Binder variants against Immunity protein 53

The target was the bacterial Immunity protein 53.

Target sequence: MNKKWETYNPQWIVDIAKEQIPDKPEIIAALSKCIKAKIESRAYIYFVNGDNPNEPNSEWQFEENIMLEDKKNGTIVLDVLKENKIGGVEFLKYLK

Starting binder, a 69-residue minibinder: SDKIKGKMVGRVELQNIVEDALLNGEDPAEAADEIMSKYELTPNEVKENRQRMFVLTKYLKKEIAKAAQ

The two are predicted to dock like this:
Amino acid sequence: MNKKWETYNPQWIVDIAKEQIPDKPEIIAALSKCIKAKIESRAYIYFVNGDNPNEPNSEWQFEENIMLEDKKNGTIVLDVLKENKIGGVEFLKYLK
Amino acid sequence: SDKIKGKMVGRVELQNIVEDALLNGEDPAEAADEIMSKYELTPNEVKENRQRMFVLTKYLKKEIAKAAQ
């Protein structure tokens, strides 16, 4: 079970975001800081602790979903949180 | 009625709801709202579930159209 926080290279996501959402530089900057990740499954990677989501003291305070298209991974979804954090990335082709 | 507290609708559960609605010619937003009514959700939880419903609808419509080619 892959439940550890580990070093991660977010550059592949940063590159996609620069191409597809150049009008959102704060998201691109936040993505570049996602250098630690917890790989929950092939369908989801956490960059922020997702425990107790949207509760008052949780790090996970949802703000926005952003869809991106990746040639290799298909449609991915960024879970953008408040305070310029990226909560994680979902790989829609692997759900179900 | 009793509501499920402190729990968002699951990612897979929401995907199944949206997919079933689309395949049955029903409104995914209406189906998702019905399920969410069973939960005691905060405003952020509602926002997250609704945006995920929108994302899944857009994605699954594209996948269904692609399969029909």

All structures and binding effects described here were computed, not measured.

The first candidate was Q51S, in binder helix 3, where Gln51 lay against the target's Phe62, Glu64 and Asn65 and hydrogen-bonded to the Asn65 backbone. Introduced into this binder, Q51S was a neutral change for predicted binding and was not kept. Ser51 still touched Phe62 and formed its own hydrogen bond to Asn65, which probably made up for its shorter reach.

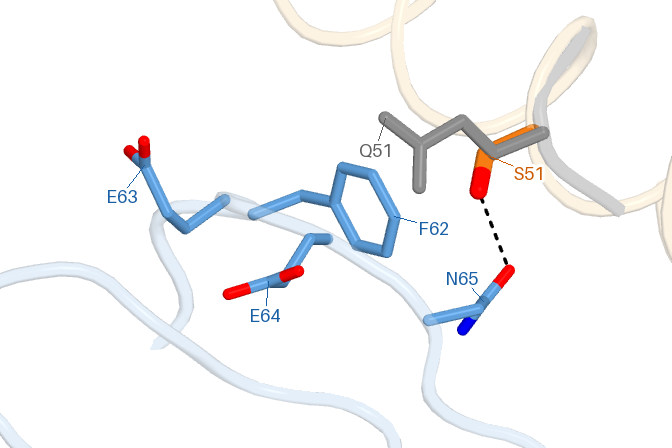
Q51S beside target Phe62, Glu63, Glu64 and Asn65, with the old side chain in gray, the new one in orange and target residues in blue. Dashes in these pictures mark polar contacts in a single prediction; the discussion ignores those that don't recur across predictions.

N44Y replaced a helix 3 asparagine that rested on target Asn54. Looking at N44Y, the computed verdict was strongly unfavorable. Tyr44 kept that contact and also reached target Lys82, so the contacts did not explain the loss. The ring may have been too bulky for the site.

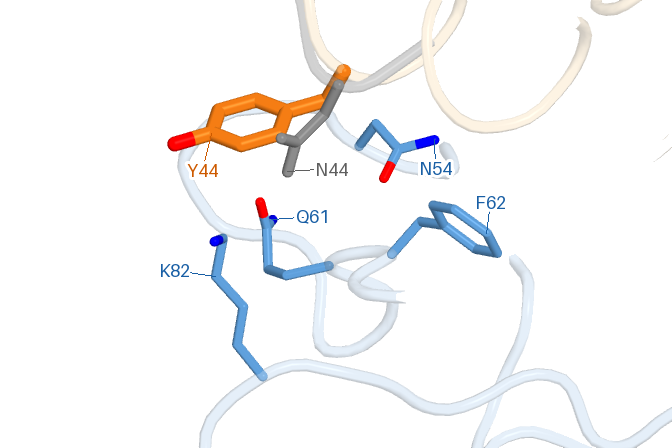
N44Y with target Asn54, Gln61, Phe62 and Lys82.

N44L put leucine at the same position, opposite target Asn54. This mutation pushed predicted binding neither up nor down, and Asn44 stayed. Leu44 touched the same target residues as tyrosine had, suggesting that the trouble with tyrosine lay in its size or shape rather than in the loss of the amide.

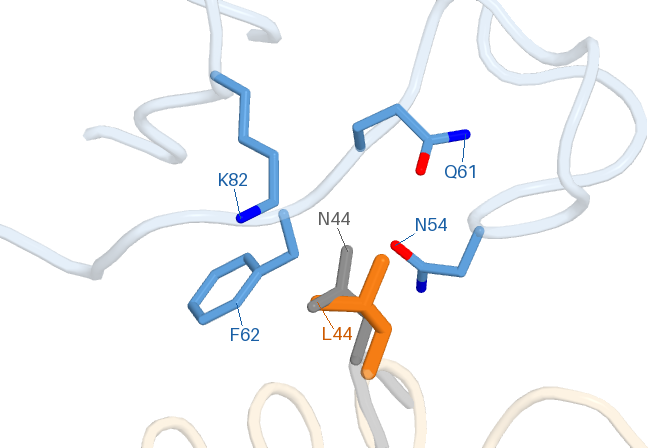
N44L with target Asn54, Gln61, Phe62 and Lys82.

Q15R changed a helix 1 glutamine that leaned on Leu95 and Lys96 at the target's C-terminus. With Q15R present, the binder's hold was predicted to tighten, and this candidate became the working design. Arg15 stayed against Leu95 and hydrogen-bonded to its backbone, while binder Val12 picked up Lys96. Arginine is a long hydrogen-bond donor, well suited to an exposed backbone oxygen. These gains apparently outweighed the loss of binder Arg52's salt bridge to target Glu90 and binder Lys62's hydrogen bond to target Thr75.

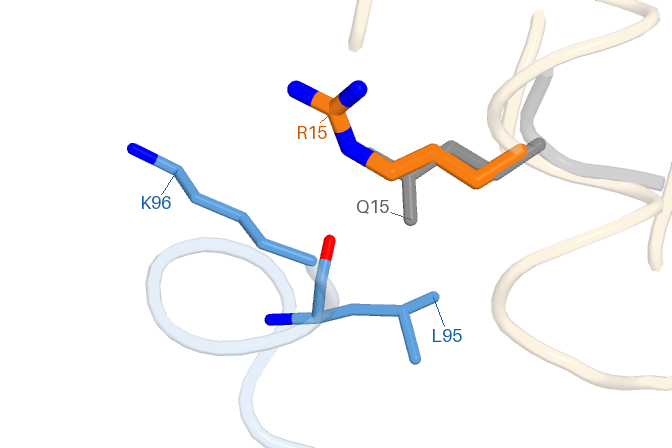
Q15R with target Leu95 and Lys96.

Y59L, made on top of Q15R, removed a helix 3 ring that lay across target Thr75 and Leu92. For the Y59L variant, the modelled interface bound far worse. Leu59 reached only Leu92. Binder Val55 also left target Val77, and binder Arg52 lost its backbone hydrogen bond to target Asn65, so the ring may have helped seat this stretch of helix.

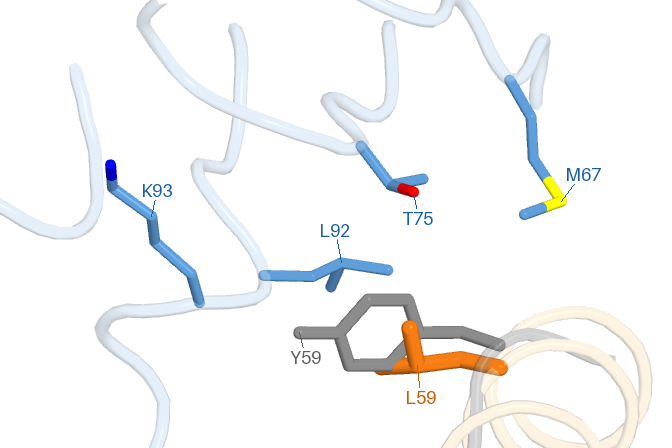
Y59L with target Met67, Thr75, Leu92 and Lys93.

Y59R exchanged the same tyrosine over target Thr75 and Leu92 for a charged side chain. In the working design, Y59R was a large setback for predicted binding. Arg59 found no stable partner, and the binder sat differently on the target. A flexible cation was probably a poor match for this largely nonpolar patch.

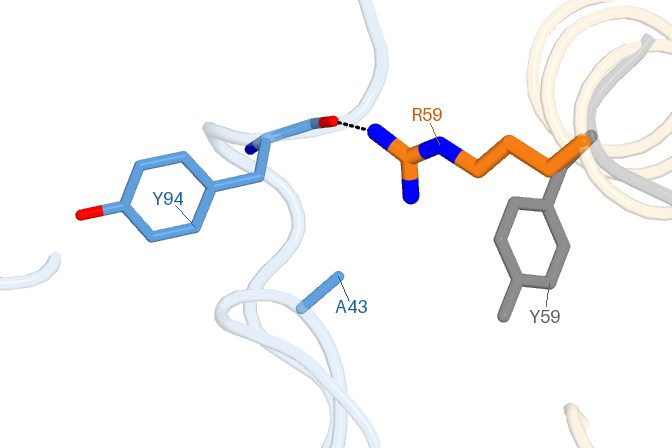
Y59R with target Ala43 and Tyr94, the old binder superimposed on the new pose.

R11F altered a helix 1 arginine that touched target Tyr44 and formed salt bridges with target Asp79 and Glu90. The predicted binding verdict on R11F was unfavorable. Phe11 settled against target Glu90, Leu92 and Leu95, but this packing seemingly did not repay the lost charge pairing. Binder Val12, Arg52 and Val55 also gave up contacts.

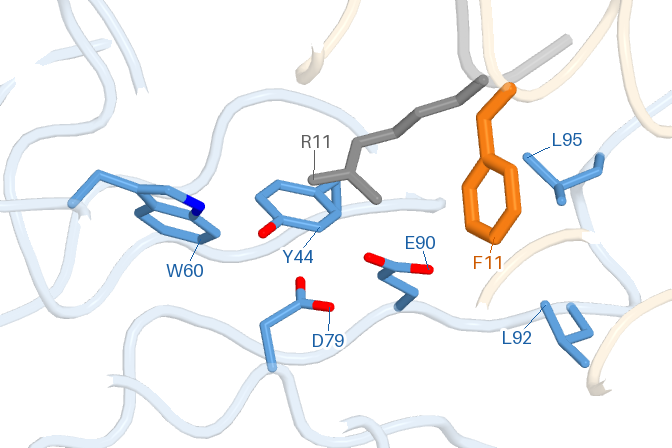
R11F with target Tyr44, Trp60, Asp79, Glu90, Leu92 and Leu95.

K62Y replaced the helix 3 lysine that paired with target Glu69. Basically, K62Y pushed computed binding downward. Tyr62 made no lasting contact, and binder Lys58 came away from target Met67. The likely cost was the salt bridge, which a neutral ring could not supply.

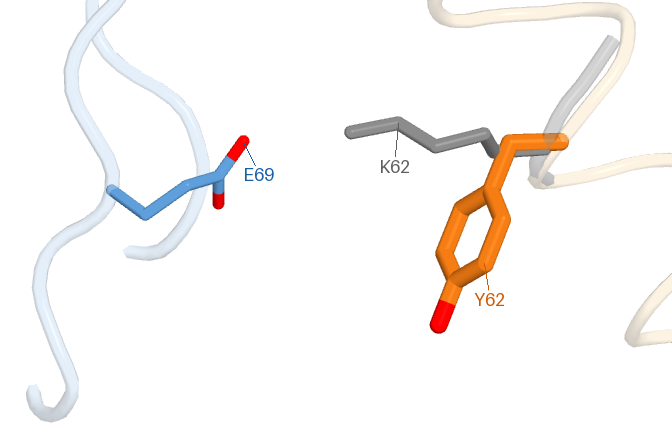
K62Y with target Glu69.

K47Y changed another helix 3 lysine, which lay against target Phe62 and Glu63, engaging the latter through a salt bridge and a hydrogen bond to its backbone. With K47Y in place, the binder's grip was expected to hold, and the working design kept Lys47. Tyr47 touched only Phe62, and binder Gln51 lost its bond to the target's Asn65 backbone. Contact between the aromatic rings may have offset the missing polar links.

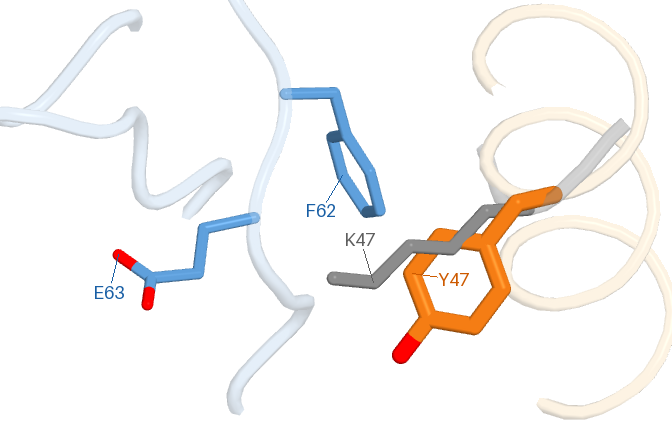
K47Y with target Phe62 and Glu63.

Y59V substituted a small branched residue for the tyrosine on target Thr75 and Leu92. The Y59V interface was predicted to bind far worse. Val59 still touched both residues, but binder Arg52, Val55 and Lys62 lost their respective links to target Asn65, Val77 and Glu69. Reaching the patch with a short side chain perhaps displaced the helix, and valine is also a weak helix former.

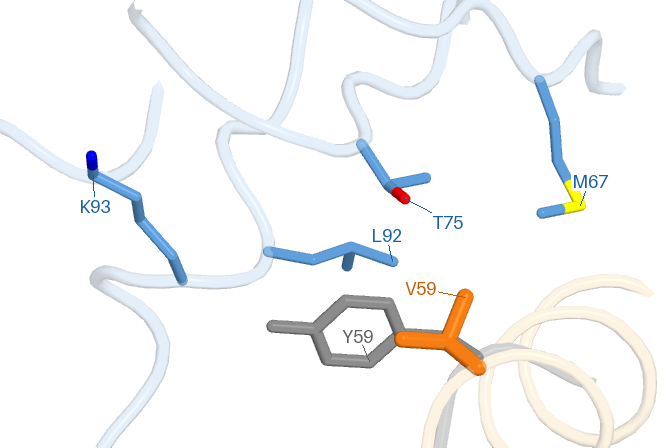
Y59V with target Met67, Thr75, Leu92 and Lys93.

R11E reversed the charge of the arginine that met target Tyr44, Asp79 and Glu90. Introduced here, R11E was a setback for modelled binding. Glu11 touched target Leu95 but sat near the like charge of Glu90, probably trading attraction for repulsion. Binder Arg52 regained its salt bridge to Glu90 without rescuing the candidate.

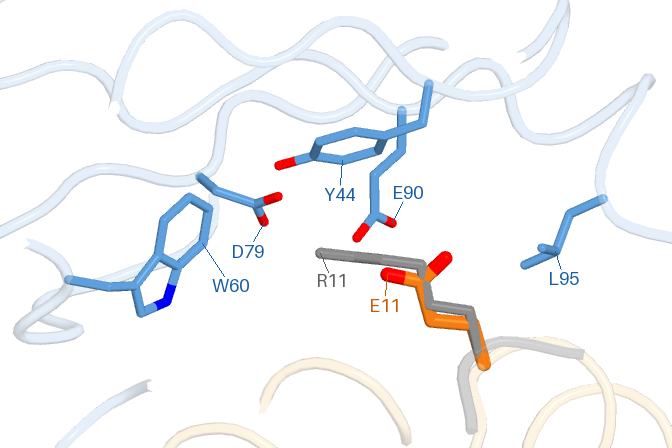
R11E with target Tyr44, Trp60, Asp79, Glu90 and Leu95.

R11W placed tryptophan where Arg11 had contacted target Tyr44 and the two carboxylates. Looking at R11W, the computed verdict was neutral, so arginine remained. Trp11 spread over target Tyr44, Val77, Glu90, Leu92 and Leu95 and hydrogen-bonded to Glu90. Its broader surface and ring NH, both absent from phenylalanine, plausibly compensated for the salt bridges.

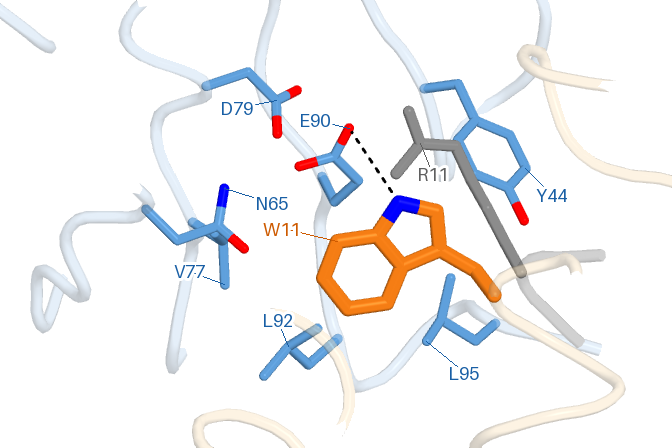
R11W with target Tyr44, Asn65, Val77, Asp79, Glu90, Leu92 and Leu95.

R52Q changed a helix 3 arginine whose only contact in the working design ran from its backbone to target Asn65. The mutation left predicted binding about where it was and was not carried forward. Gln52 made the same hydrogen bond, consistent with an interaction that did not need the arginine side chain.

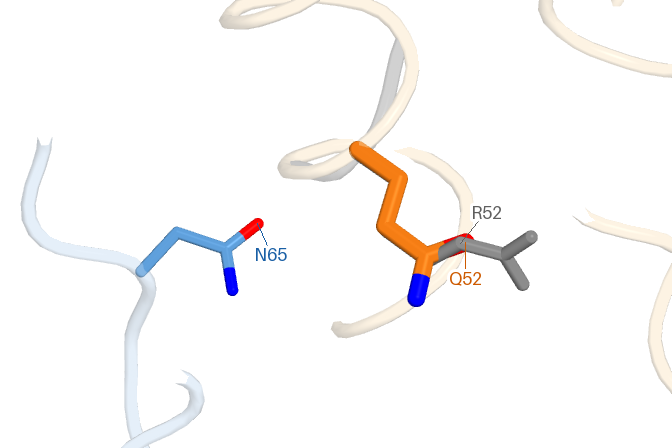
R52Q with target Asn65.

E48P replaced a helix 3 glutamate that hydrogen-bonded to target Asn54 and Trp60 and touched Phe62, while lying near the target's negative Asp79. With E48P present, the binder's hold was predicted to loosen sharply. Pro48 retained only Phe62, and binder Asn44 lost its contacts with Asn54 and the Phe62 backbone, although binder Arg52 gained a salt bridge to Asp79. Proline both removes hydrogen-bonding groups and tends to distort helices, and either effect could have been responsible.

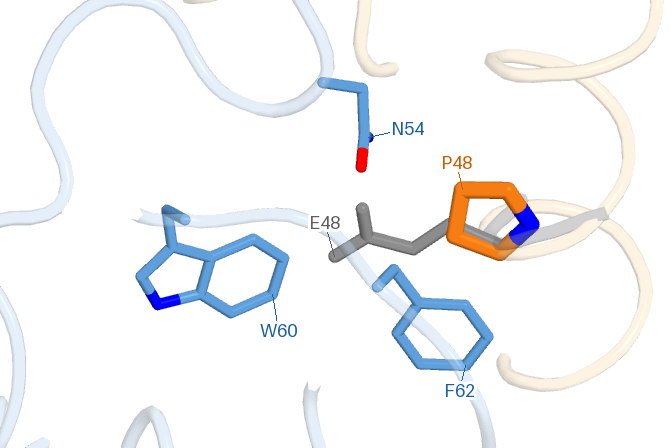
E48P with target Asn54, Trp60 and Phe62.

Y59Q offered target Thr75 and Leu92 an amide in place of the tyrosine ring. For this variant, the computed interface bound far worse. Gln59 hydrogen-bonded to Thr75 and touched Leu92, yet binder Arg52 again lost its backbone bond. Taken with leucine, arginine and valine, this suggested that the patch needed tyrosine's broad, flat surface.

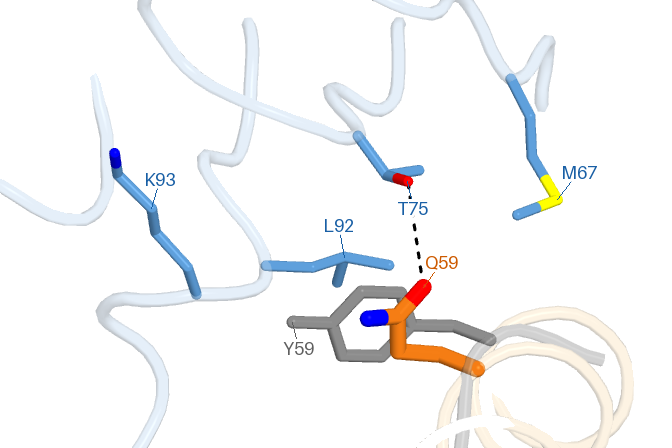
Y59Q with target Met67, Thr75, Leu92 and Lys93.

R11I swapped the arginine on target Tyr44, Asp79 and Glu90 for a compact hydrophobic residue. In this binder, R11I set predicted binding back. Ile11 touched target Tyr44 and Leu95 but, like phenylalanine, offered the carboxylates neither a positive charge nor a hydrogen bond, which likely accounted for the loss.

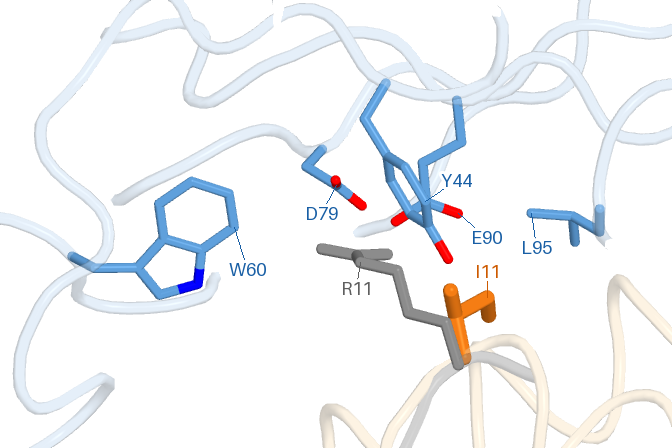
R11I with target Tyr44, Trp60, Asp79, Glu90 and Leu95.

Q51N shortened the glutamine that now touched target Phe62 and Glu64 and bonded to the Asn65 backbone. The modelled binding verdict was neutral, and Gln51 stayed. Asn51 kept only Phe62. Serine had kept that contact too, so the extra reach of glutamine appeared dispensable.

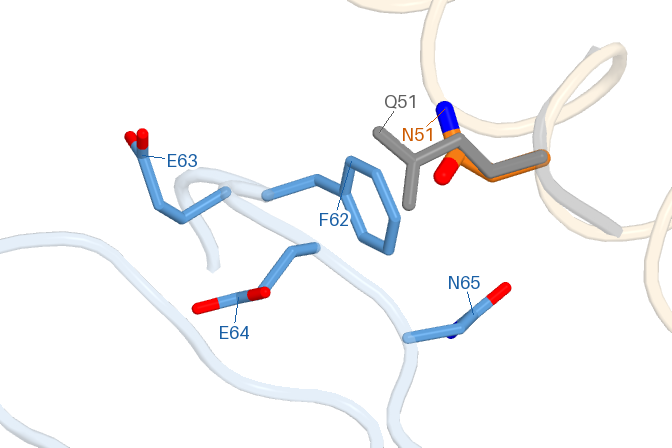
Q51N with target Phe62, Glu63, Glu64 and Asn65.

E45Q neutralized a glutamate early in helix 3 that rested on target Asn54. E45Q pushed predicted binding upward and joined Q15R in the working design. Gln45 kept the contact and added hydrogen bonds to the target's Pro53 backbone and Glu55, while binder Arg52 lost its backbone bond. An amide can donate hydrogen bonds where a carboxylate cannot, and removing a negative charge near Glu55 probably helped as well.

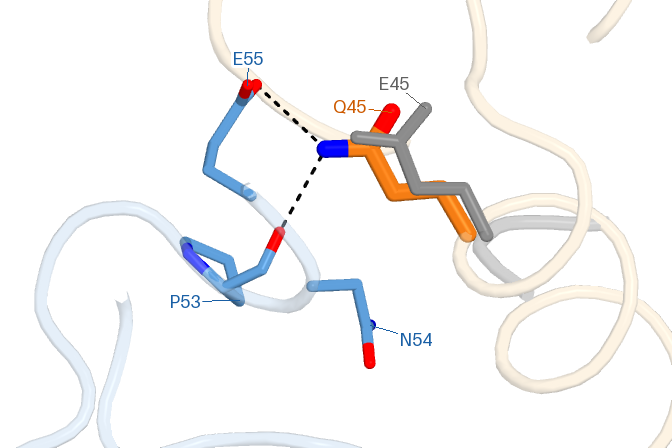
E45Q with target Pro53, Asn54 and Glu55.

M8W, made on Q15R+E45Q, enlarged a binder loop residue that touched target Pro53. With M8W present, the binder's hold was expected to loosen, and Met8 was retained. Trp8 had no consistent target contact, and binder Gln45 lost its bond to target Glu55. The rigid ring may have been unable to fit where flexible methionine did.

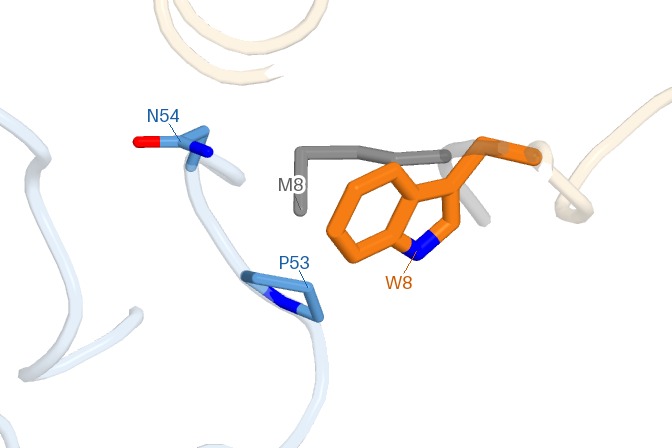
M8W with target Pro53 and Asn54.

The best design overall was Q15R+E45Q, which had a confidently modelled interface and was predicted to bind far better than the start.

Final sequence: SDKIKGKMVGRVELRNIVEDALLNGEDPAEAADEIMSKYELTPNQVKENRQRMFVLTKYLKKEIAKAAQ

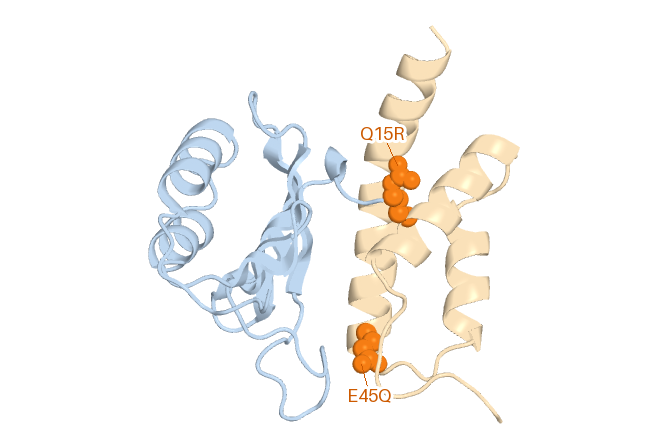
The final complex, with the target in pale blue, the binder in pale orange and the side chains of binder Arg15 and Gln45 as orange spheres.

The predictions favored a binder that laid helix 3 along the target's strands, with Tyr59 covering target Thr75 and Leu92, Glu48 bonding to target Asn54 and Trp60, and Lys62 pairing with target Glu69. On helix 1, position 11 called for a large side chain able to bond to target Glu90, either arginine or tryptophan. The gains came from hydrogen-bond donors facing target loops: Arg15 at the Leu95 backbone, and Gln45 at Pro53 and Glu55.

Binder positions 47, 51 and 52 tolerated the substitutions tried, and position 44 accepted leucine. The predictions argued most strongly against aliphatic, amide or cationic replacements for Tyr59, proline at 48 and tyrosine at 44. They also disfavored acidic or purely hydrophobic residues at 11, tyrosine at 62 and tryptophan at 8.